# Mutating a minibinder against trafficking protein particle complex subunit 11

The target is a tetrapod protein containing the C-terminal domain of trafficking protein particle complex subunit 11.

Target sequence: MVESIPLHIKADLPSFGRVRESLPVKYHLQNKTGLVQDIEIAVEPSDAFMFSGLKQIRLQILPGTEQEMLYNFYPLMAGYQPLPSLNINLLRFPNYTSHMLKRFLPTHIFVKPQGRRVDEDSIEAA

Starting binder sequence: HRYSLFDSEEEAEAFLEYAAEEGAQFGMSRRSLEILLEDYDRGELPDWVRRQLEEARRAFREYRRERGQ

Computed backbone of the complex, before any changes:
Amino acid sequence: MVESIPLHIKADLPSFGRVRESLPVKYHLQNKTGLVQDIEIAVEPSDAFMFSGLKQIRLQILPGTEQEMLYNFYPLMAGYQPLPSLNINLLRFPNYTSHMLKRFLPTHIFVKPQGRRVDEDSIEAA
Amino acid sequence: HRYSLFDSEEEAEAFLEYAAEEGAQFGMSRRSLEILLEDYDRGELPDWVRRQLEEARRAFREYRRERGQ
């Protein structure tokens, strides 16, 4: 694999979520090339999450710069759940696959059951 | 009837079919939407979730109007 992948994508998110509690997710997109990158991203929902934010977005990222995309995910199911996925297309470099570009992104997150004021077995300290 | 976001069960079911093809544009799958519609009935959705559901309803009704003349 070529070490100089033209676009680097990272996600900042908590290590776990909880059912029916908003989960903030920030994606960082870095253009690692000396060329403007023209990028199309489609976000596909999973059964376990609703998300806010643009479902399809087109970005231009200047050479050597970084942009952020902000989402809220709303978990609906407890357990180890697939996150909404990104389908990424580099419009000027279509030979790079979405899989290669997403290799550092998490695919799943653990979601705890809804933890309102009633716990699973006993009363919780507030 | 179920799903108080809509005026009838027929409308709600038609919306679920519409959303099966268009769910990505609303940030929801069909399965997630079914869960959210029940939550809407209980009235405990965050504002951003509720608004996105209502926007999806508006888009759906426009879609039907254009085709269901």
């Amino acid at each position: 694999m070529v070490e100089s992948i033209p676009l680097h994508i990272k996600a900042d998110l908590p290590s776990f979520g909880r059912v029916r509690e908003s989960l903030p997710v920030k994606y960082h997109l870095q253009n690692k090339t000396g060329l403007v990158q023209d990028i199309e991203i489609a976000v596909e929902p999973s059964d376990a999450f609703m998300f806010s934010g643009l479902k399809q977005i087109r970005l231009q990222i200047l050479p050597g710069t970084e942009q952020e995309m902000l989402y809220n995910f709303y978990p609906l199911m407890a357990g180890y759940q697939p996150l909404p996925s990104l389908n990424i297309n580099l419009l000027r470099f279509p030979n790079y696959t979405s899989h290669m570009l997403k290799r550092f992104l998490p695919t799943h997150i653990f979601v705890k059951p809804q933890g309102r004021r009633v716990d699973e077995d006993s009363i919780e300290a507030a | 009837h179920r799903y108080s976001l809509f005026d009838s069960e027929e409308e709600a079911e038609a919306f679920l079919e519409y959303a099966a093809e268009e769910g990505a544009q609303f940030g929801m799958s069909r399965r997630s939407l079914e869960i959210l519609l029940e939550d809407y009935d209980r009235g405990e959705l965050p504002d951003w979730v509720r608004r996105q559901l209502e926007e999806a309803r508006r888009a759906f009704r426009e879609y039907r109007r254009e085709r269901g003349q």

All structures and binding effects here are computed, not measured, and may be mistaken.

## The helix 2 salt bridge and the face of helix 3

Is D39E in the starting binder bad news for binding?

Result: Yes, predicted binding suffers. Binder Asp39, in helix 2, forms a salt bridge with target Arg20. The longer glutamate keeps that bridge, so the contacts do not explain the loss. The starting design remains the current lead.

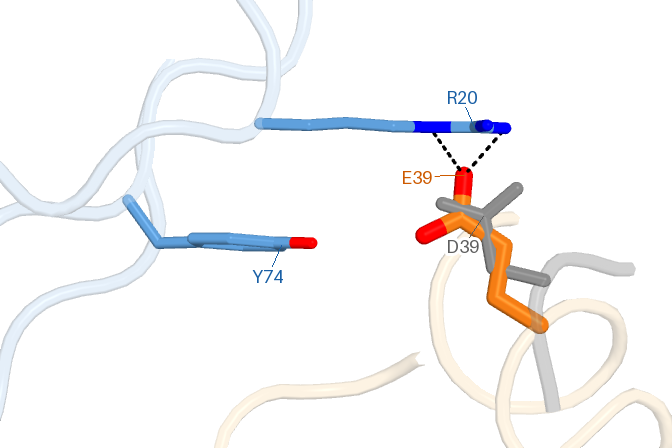
D39E beside target Arg20 and Tyr74, with the old side chain gray, the new one orange and target residues blue. Each close-up shows one of several predicted models, with close polar atoms joined by dashes; the text follows the consensus of the predictions, so the two can differ.

Does Q52F cost us anything in binding?

Result: Yes, much of the predicted binding is lost. Binder Gln52, in helix 3, rests against target Met50 and Ser52 and hydrogen-bonds to the backbone of Phe51. With phenylalanine, no reliable complex emerges, perhaps because the ring adds bulk and cannot make that bond.

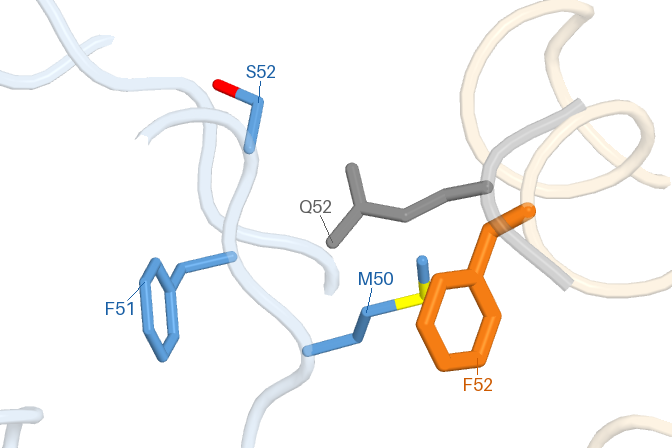
Q52F with target Met50, Phe51 and Ser52.

Does V49T reduce the binder's affinity?

Result: Yes, it sharply reduces predicted affinity. Binder Val49, in helix 3, nestles against target Met50 and Tyr74, whereas the mutant cannot be placed with confidence. Threonine is about the same size, so the likely trouble is a hydroxyl on a hydrophobic patch.

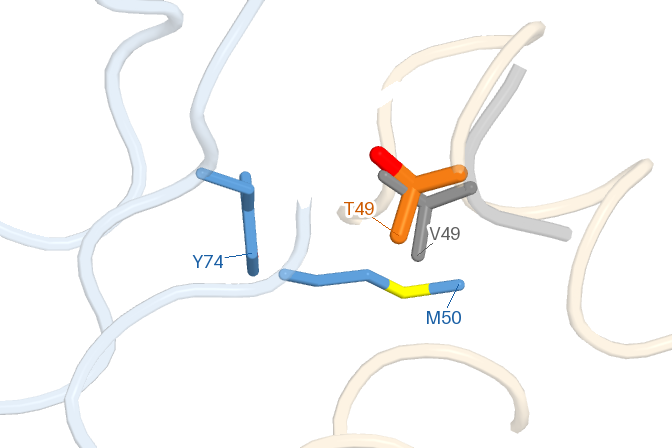
V49T with target Met50 and Tyr74.

## Helix 1, the loops and the hydrophobic centre

Is S29K favourable or unfavourable for binding?

Result: Strongly unfavourable, by prediction. Binder Ser29, in the loop after helix 1, touches and hydrogen-bonds to target Asp47. Lysine makes a salt bridge and a backbone hydrogen bond there, but binder Gly27 loses its backbone bond to target Phe51, and binder Arg31 and Ile35 leave target Asp47 and Leu76. The long side chain may unsettle the surrounding fit.

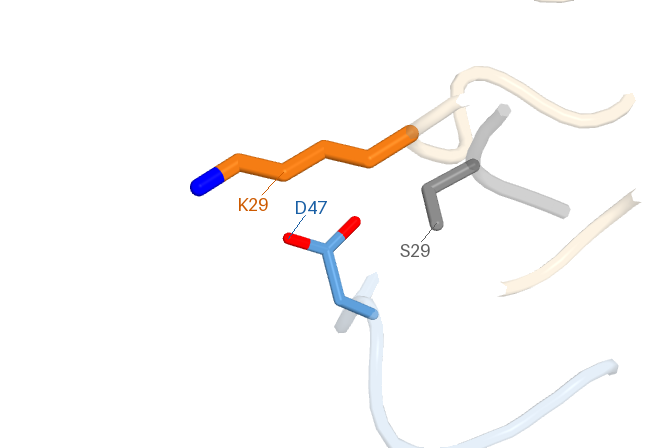
S29K with target Asp47, the old binder laid onto the new pose.

Are A24Q and Q25E together bad news for binding?

Result: Yes, predicted binding suffers badly. In helix 1, binder Ala24 grazes target Pro45, Phe51 and Lys55, and binder Gln25 grazes that same lysine. Neither replacement holds a steady contact, although glutamate's charge complements lysine's. The two effects cannot be separated.

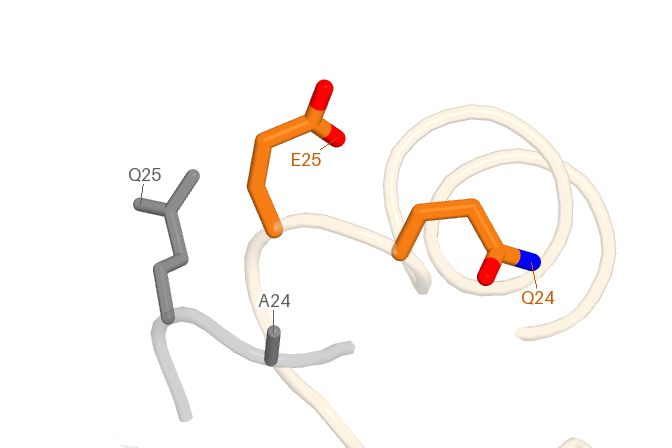
A24Q and Q25E, the old binder laid onto the new pose, with no target residue near enough to draw.

Do A24L and V49F cost us any binding?

Result: Yes, the predicted loss is large. Both enlarge a hydrophobic binder side chain, one near target Pro45 and the other against Met50 and Tyr74, and no dependable binding mode remains. Crowding at either site is plausible.

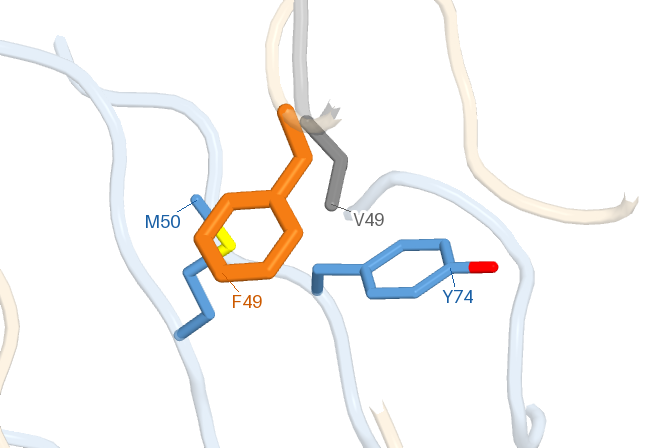
V49F with target Met50 and Tyr74, the variant laid onto the earlier design's pose.

Does E44W lower affinity for the target?

Result: Yes, it lowers computed affinity. Binder Glu44, in the loop before helix 3, only brushes target Tyr74. Tryptophan reaches target Arg20, Arg117 and Asp119, hydrogen-bonding to the last. Contacts around the other loop rearrange, however: some form, while binder Gly27, Met28 and Arg31 lose theirs. Those losses may outweigh the new patch.

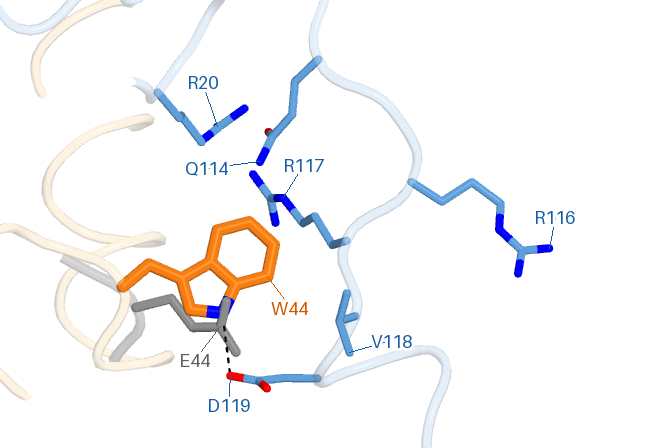
E44W with target Arg20, Arg117, Asp119 and their neighbours.

Is the pair F26L and L36E favourable or unfavourable?

Result: Very unfavourable for predicted binding. Binder Phe26 only skims the target, while Leu36, in helix 2, lies against target Met50, Tyr74 and Leu76. The mutant's placement is uncertain. A charge on that hydrophobic surface is a likely cause, though neither mutation is tested alone.

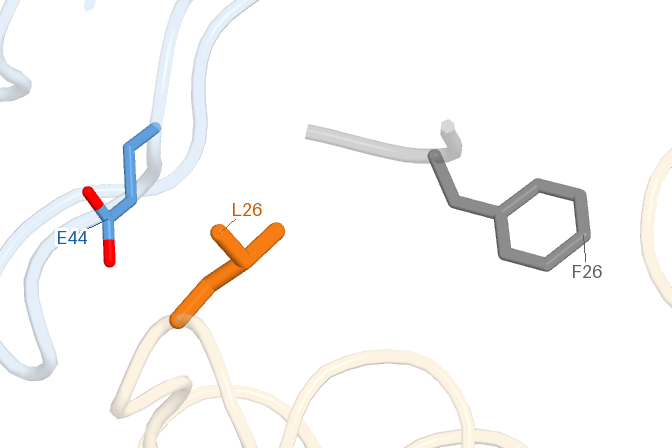
F26L with target Glu44, the variant laid onto the earlier design's pose.

Are A24V and V49M bad news for binding?

Result: Yes, modelled binding falls steeply. Valine adds branching near target Pro45, and methionine puts a longer, flexible chain where binder Val49 meets target Met50 and Tyr74. No trustworthy complex results, so there are no new contacts to explain the drop.

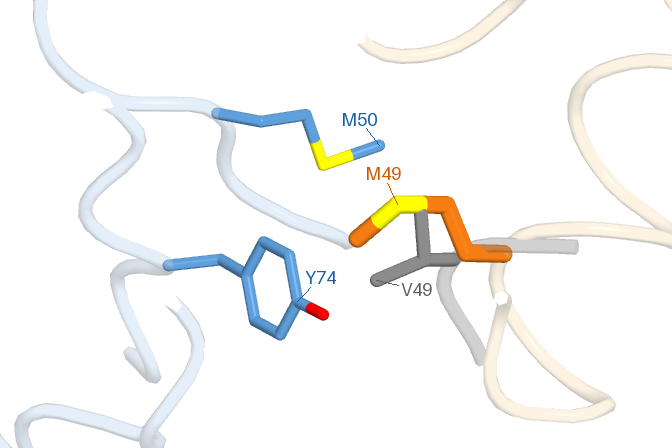
V49M with target Met50 and Tyr74.

Do R31W and V49T cost us anything?

Result: Yes, a great deal of predicted binding. Binder Arg31, in helix 2, leans on target Asp47, whereas tryptophan finds no steady partner. Binder Thr49 keeps target Met50 but loses Tyr74, and the bond from binder Gly27 to target Phe51 also goes. V49T is already very damaging alone, so the share of R31W is unclear.

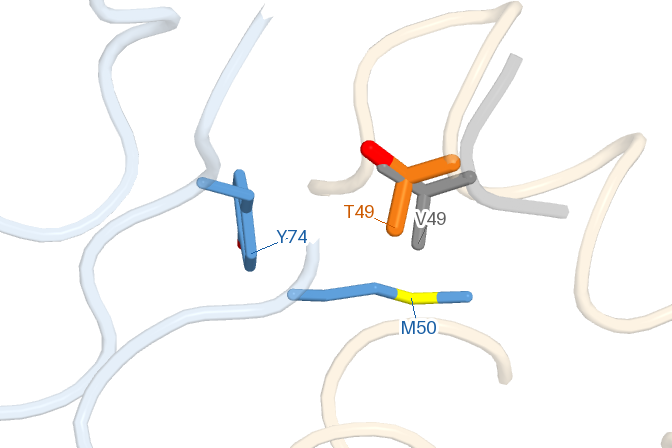
V49T in the double mutant, with target Met50 and Tyr74.

Does G27R reduce the binder's affinity?

Result: Yes, it reduces expected affinity. Binder Gly27 pairs backbone to backbone with Phe51 in a target strand. Arginine makes no lasting contact, the pose shifts, and binder Trp48 loses its hydrogen bond to target Ser22. Glycine's backbone freedom may be what lets this loop meet the strand.

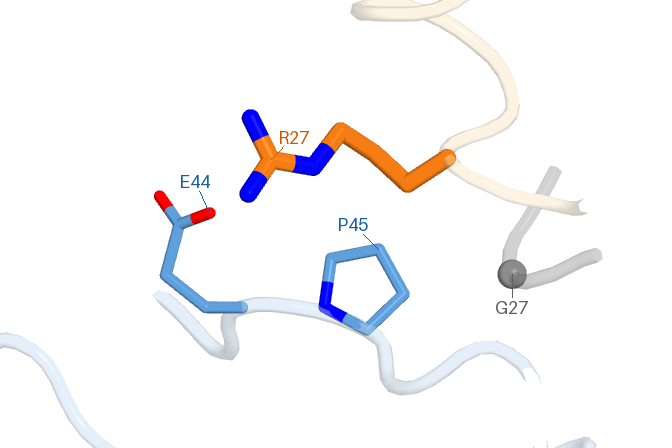
G27R with target Glu44 and Pro45, the old binder laid onto the new pose.

Is S29T favourable or unfavourable for binding?

Result: Favourable, by prediction. Binder Thr29 keeps serine's hydrogen bond and contact with target Asp47 and now also touches Pro45 and Ser46. Its extra methyl group probably fills space against this target loop without lysine's disruptive length. This design becomes the current lead.

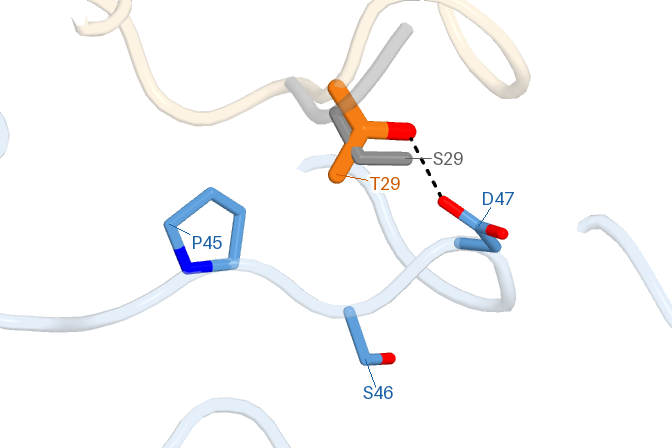
S29T with target Pro45, Ser46 and Asp47.

## Contacts along the three helices

Added to the current lead, are Q25N and L33A bad news?

Result: No, good news: predicted binding rises. In the S29T design, binder Gln25 shares a backbone hydrogen bond with target Lys55, which asparagine only brushes. Binder position 33, in helix 2, has no steady target contact before or after, and binder Met28 and Thr29 lose touch with target Met50 and Ser46, respectively. The contacts do not explain the gain. Both mutations join S29T in the current lead.

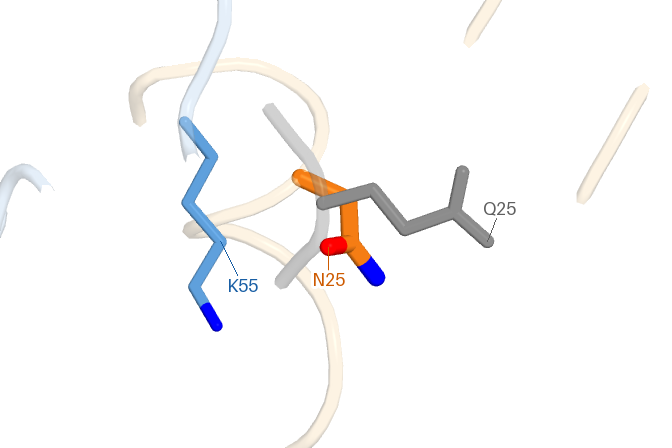
Q25N with target Lys55.

Does R31K cost us anything in binding?

Result: No, predicted binding roughly holds. Lysine retains binder Arg31's positive charge and its contact with target Asp47, and also reaches Met77. The added contact brings no clear benefit, and the mutation is not carried forward.

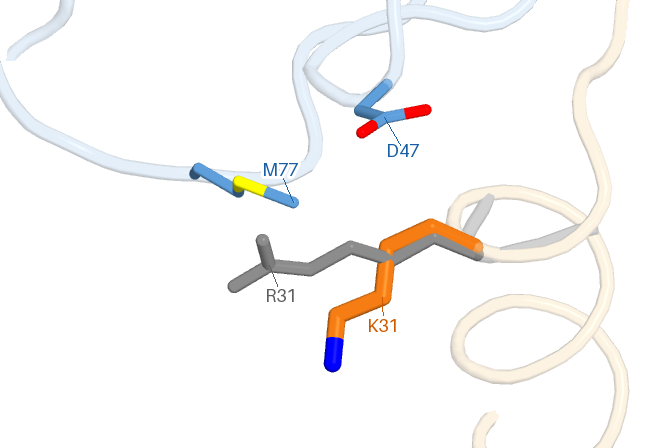
R31K with target Asp47 and Met77.

Do D39Y and Q52D reduce affinity?

Result: Yes, they greatly reduce computed affinity. Binder Tyr39 trades the salt bridge for contact with target Arg20 and Leu76 and a hydrogen bond to the latter's backbone. Binder Asp52 bonds to target Ser52 but gives up glutamine's hold on Met50 and the Phe51 backbone. Either exchange could be responsible.

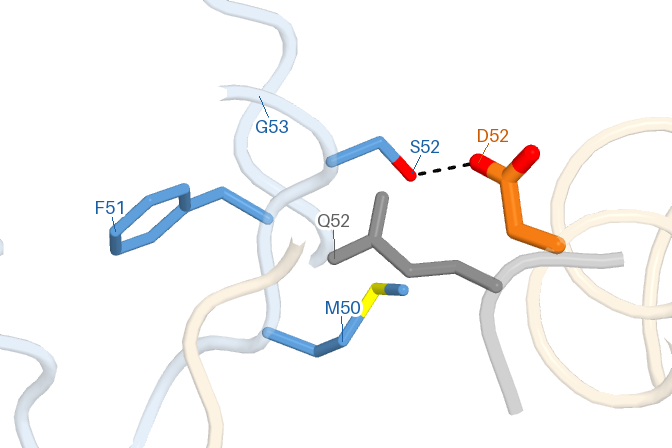
Q52D with target Met50, Phe51, Ser52 and Gly53.

Are N25D and V49W together favourable or unfavourable?

Result: Highly unfavourable for predicted binding. Binder Asp25 makes a backbone bond with target Gly53, where asparagine only grazed Lys55. Binder Trp49 spreads beyond target Met50 and Tyr74 and hydrogen-bonds to Ser22, while binder Trp48 loses that bond and Ala24 loses its packing against target Pro45 and Lys55. The two tryptophans may compete for one site, though N25D could also contribute.

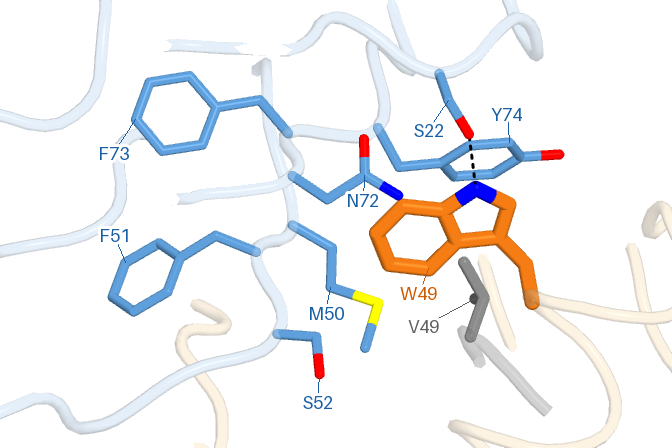
V49W with target Ser22, Met50 to Ser52 and Asn72 to Tyr74.

Are R31V and L53V bad news for binding?

Result: No, the prediction is about neutral. Binder Val31 still touches target Asp47, suggesting that a positive charge is dispensable here. Binder position 53, in helix 3, only skims target Met50 as either leucine or valine. The current lead is unchanged.

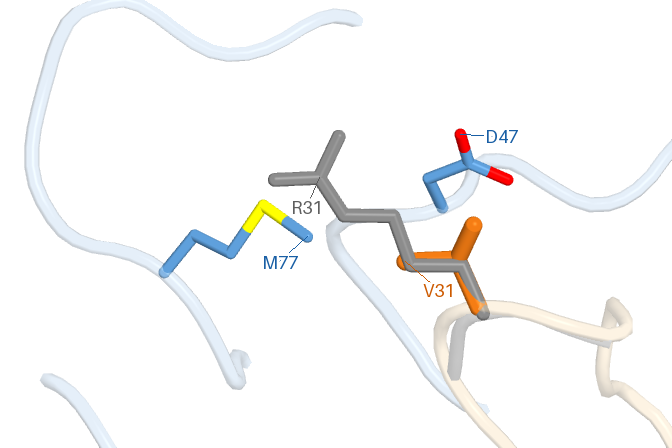
R31V with target Asp47 and Met77.

## The whole interface

The best design carries Q25N, S29T and L33A. It is predicted to bind far better than the start, and its interface is modelled with confidence.

Final sequence: HRYSLFDSEEEAEAFLEYAAEEGANFGMTRRSAEILLEDYDRGELPDWVRRQLEEARRAFREYRRERGQ

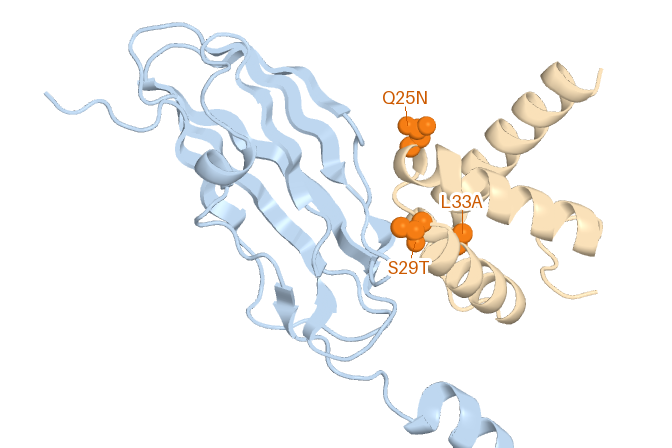
The final complex, with the target pale blue, the binder pale orange and side chains that differ from the start as orange spheres.

The predictions favour a hydrophobic centre over target Met50, Tyr74 and Leu76, supplied by binder Ile35, Leu36, Leu45, Pro46, Trp48 and Val49. A broad aromatic ring sits at 48, and a compact, nonpolar valine suits 49: every design replacing it fares far worse.

Around that centre, they favour binder Gly27 and Gln52 for hydrogen bonds to the target's Phe51 backbone, and aspartate at 39 for target Arg20. Threonine, small and hydroxyl-bearing, suits binder position 29 against target Pro45 and Asp47. Alanine is the safest choice at binder position 24, though its replacements appear only in double mutants, while 31 appears to accept lysine or valine.

The predictions argue against long side chains at binder positions 27 and 29, phenylalanine at 52, tryptophan at 44, polarity or added bulk at 49, and probably charge at 36. A new salt bridge or a wider contact patch is no promise of better predicted binding when existing contacts give way to it.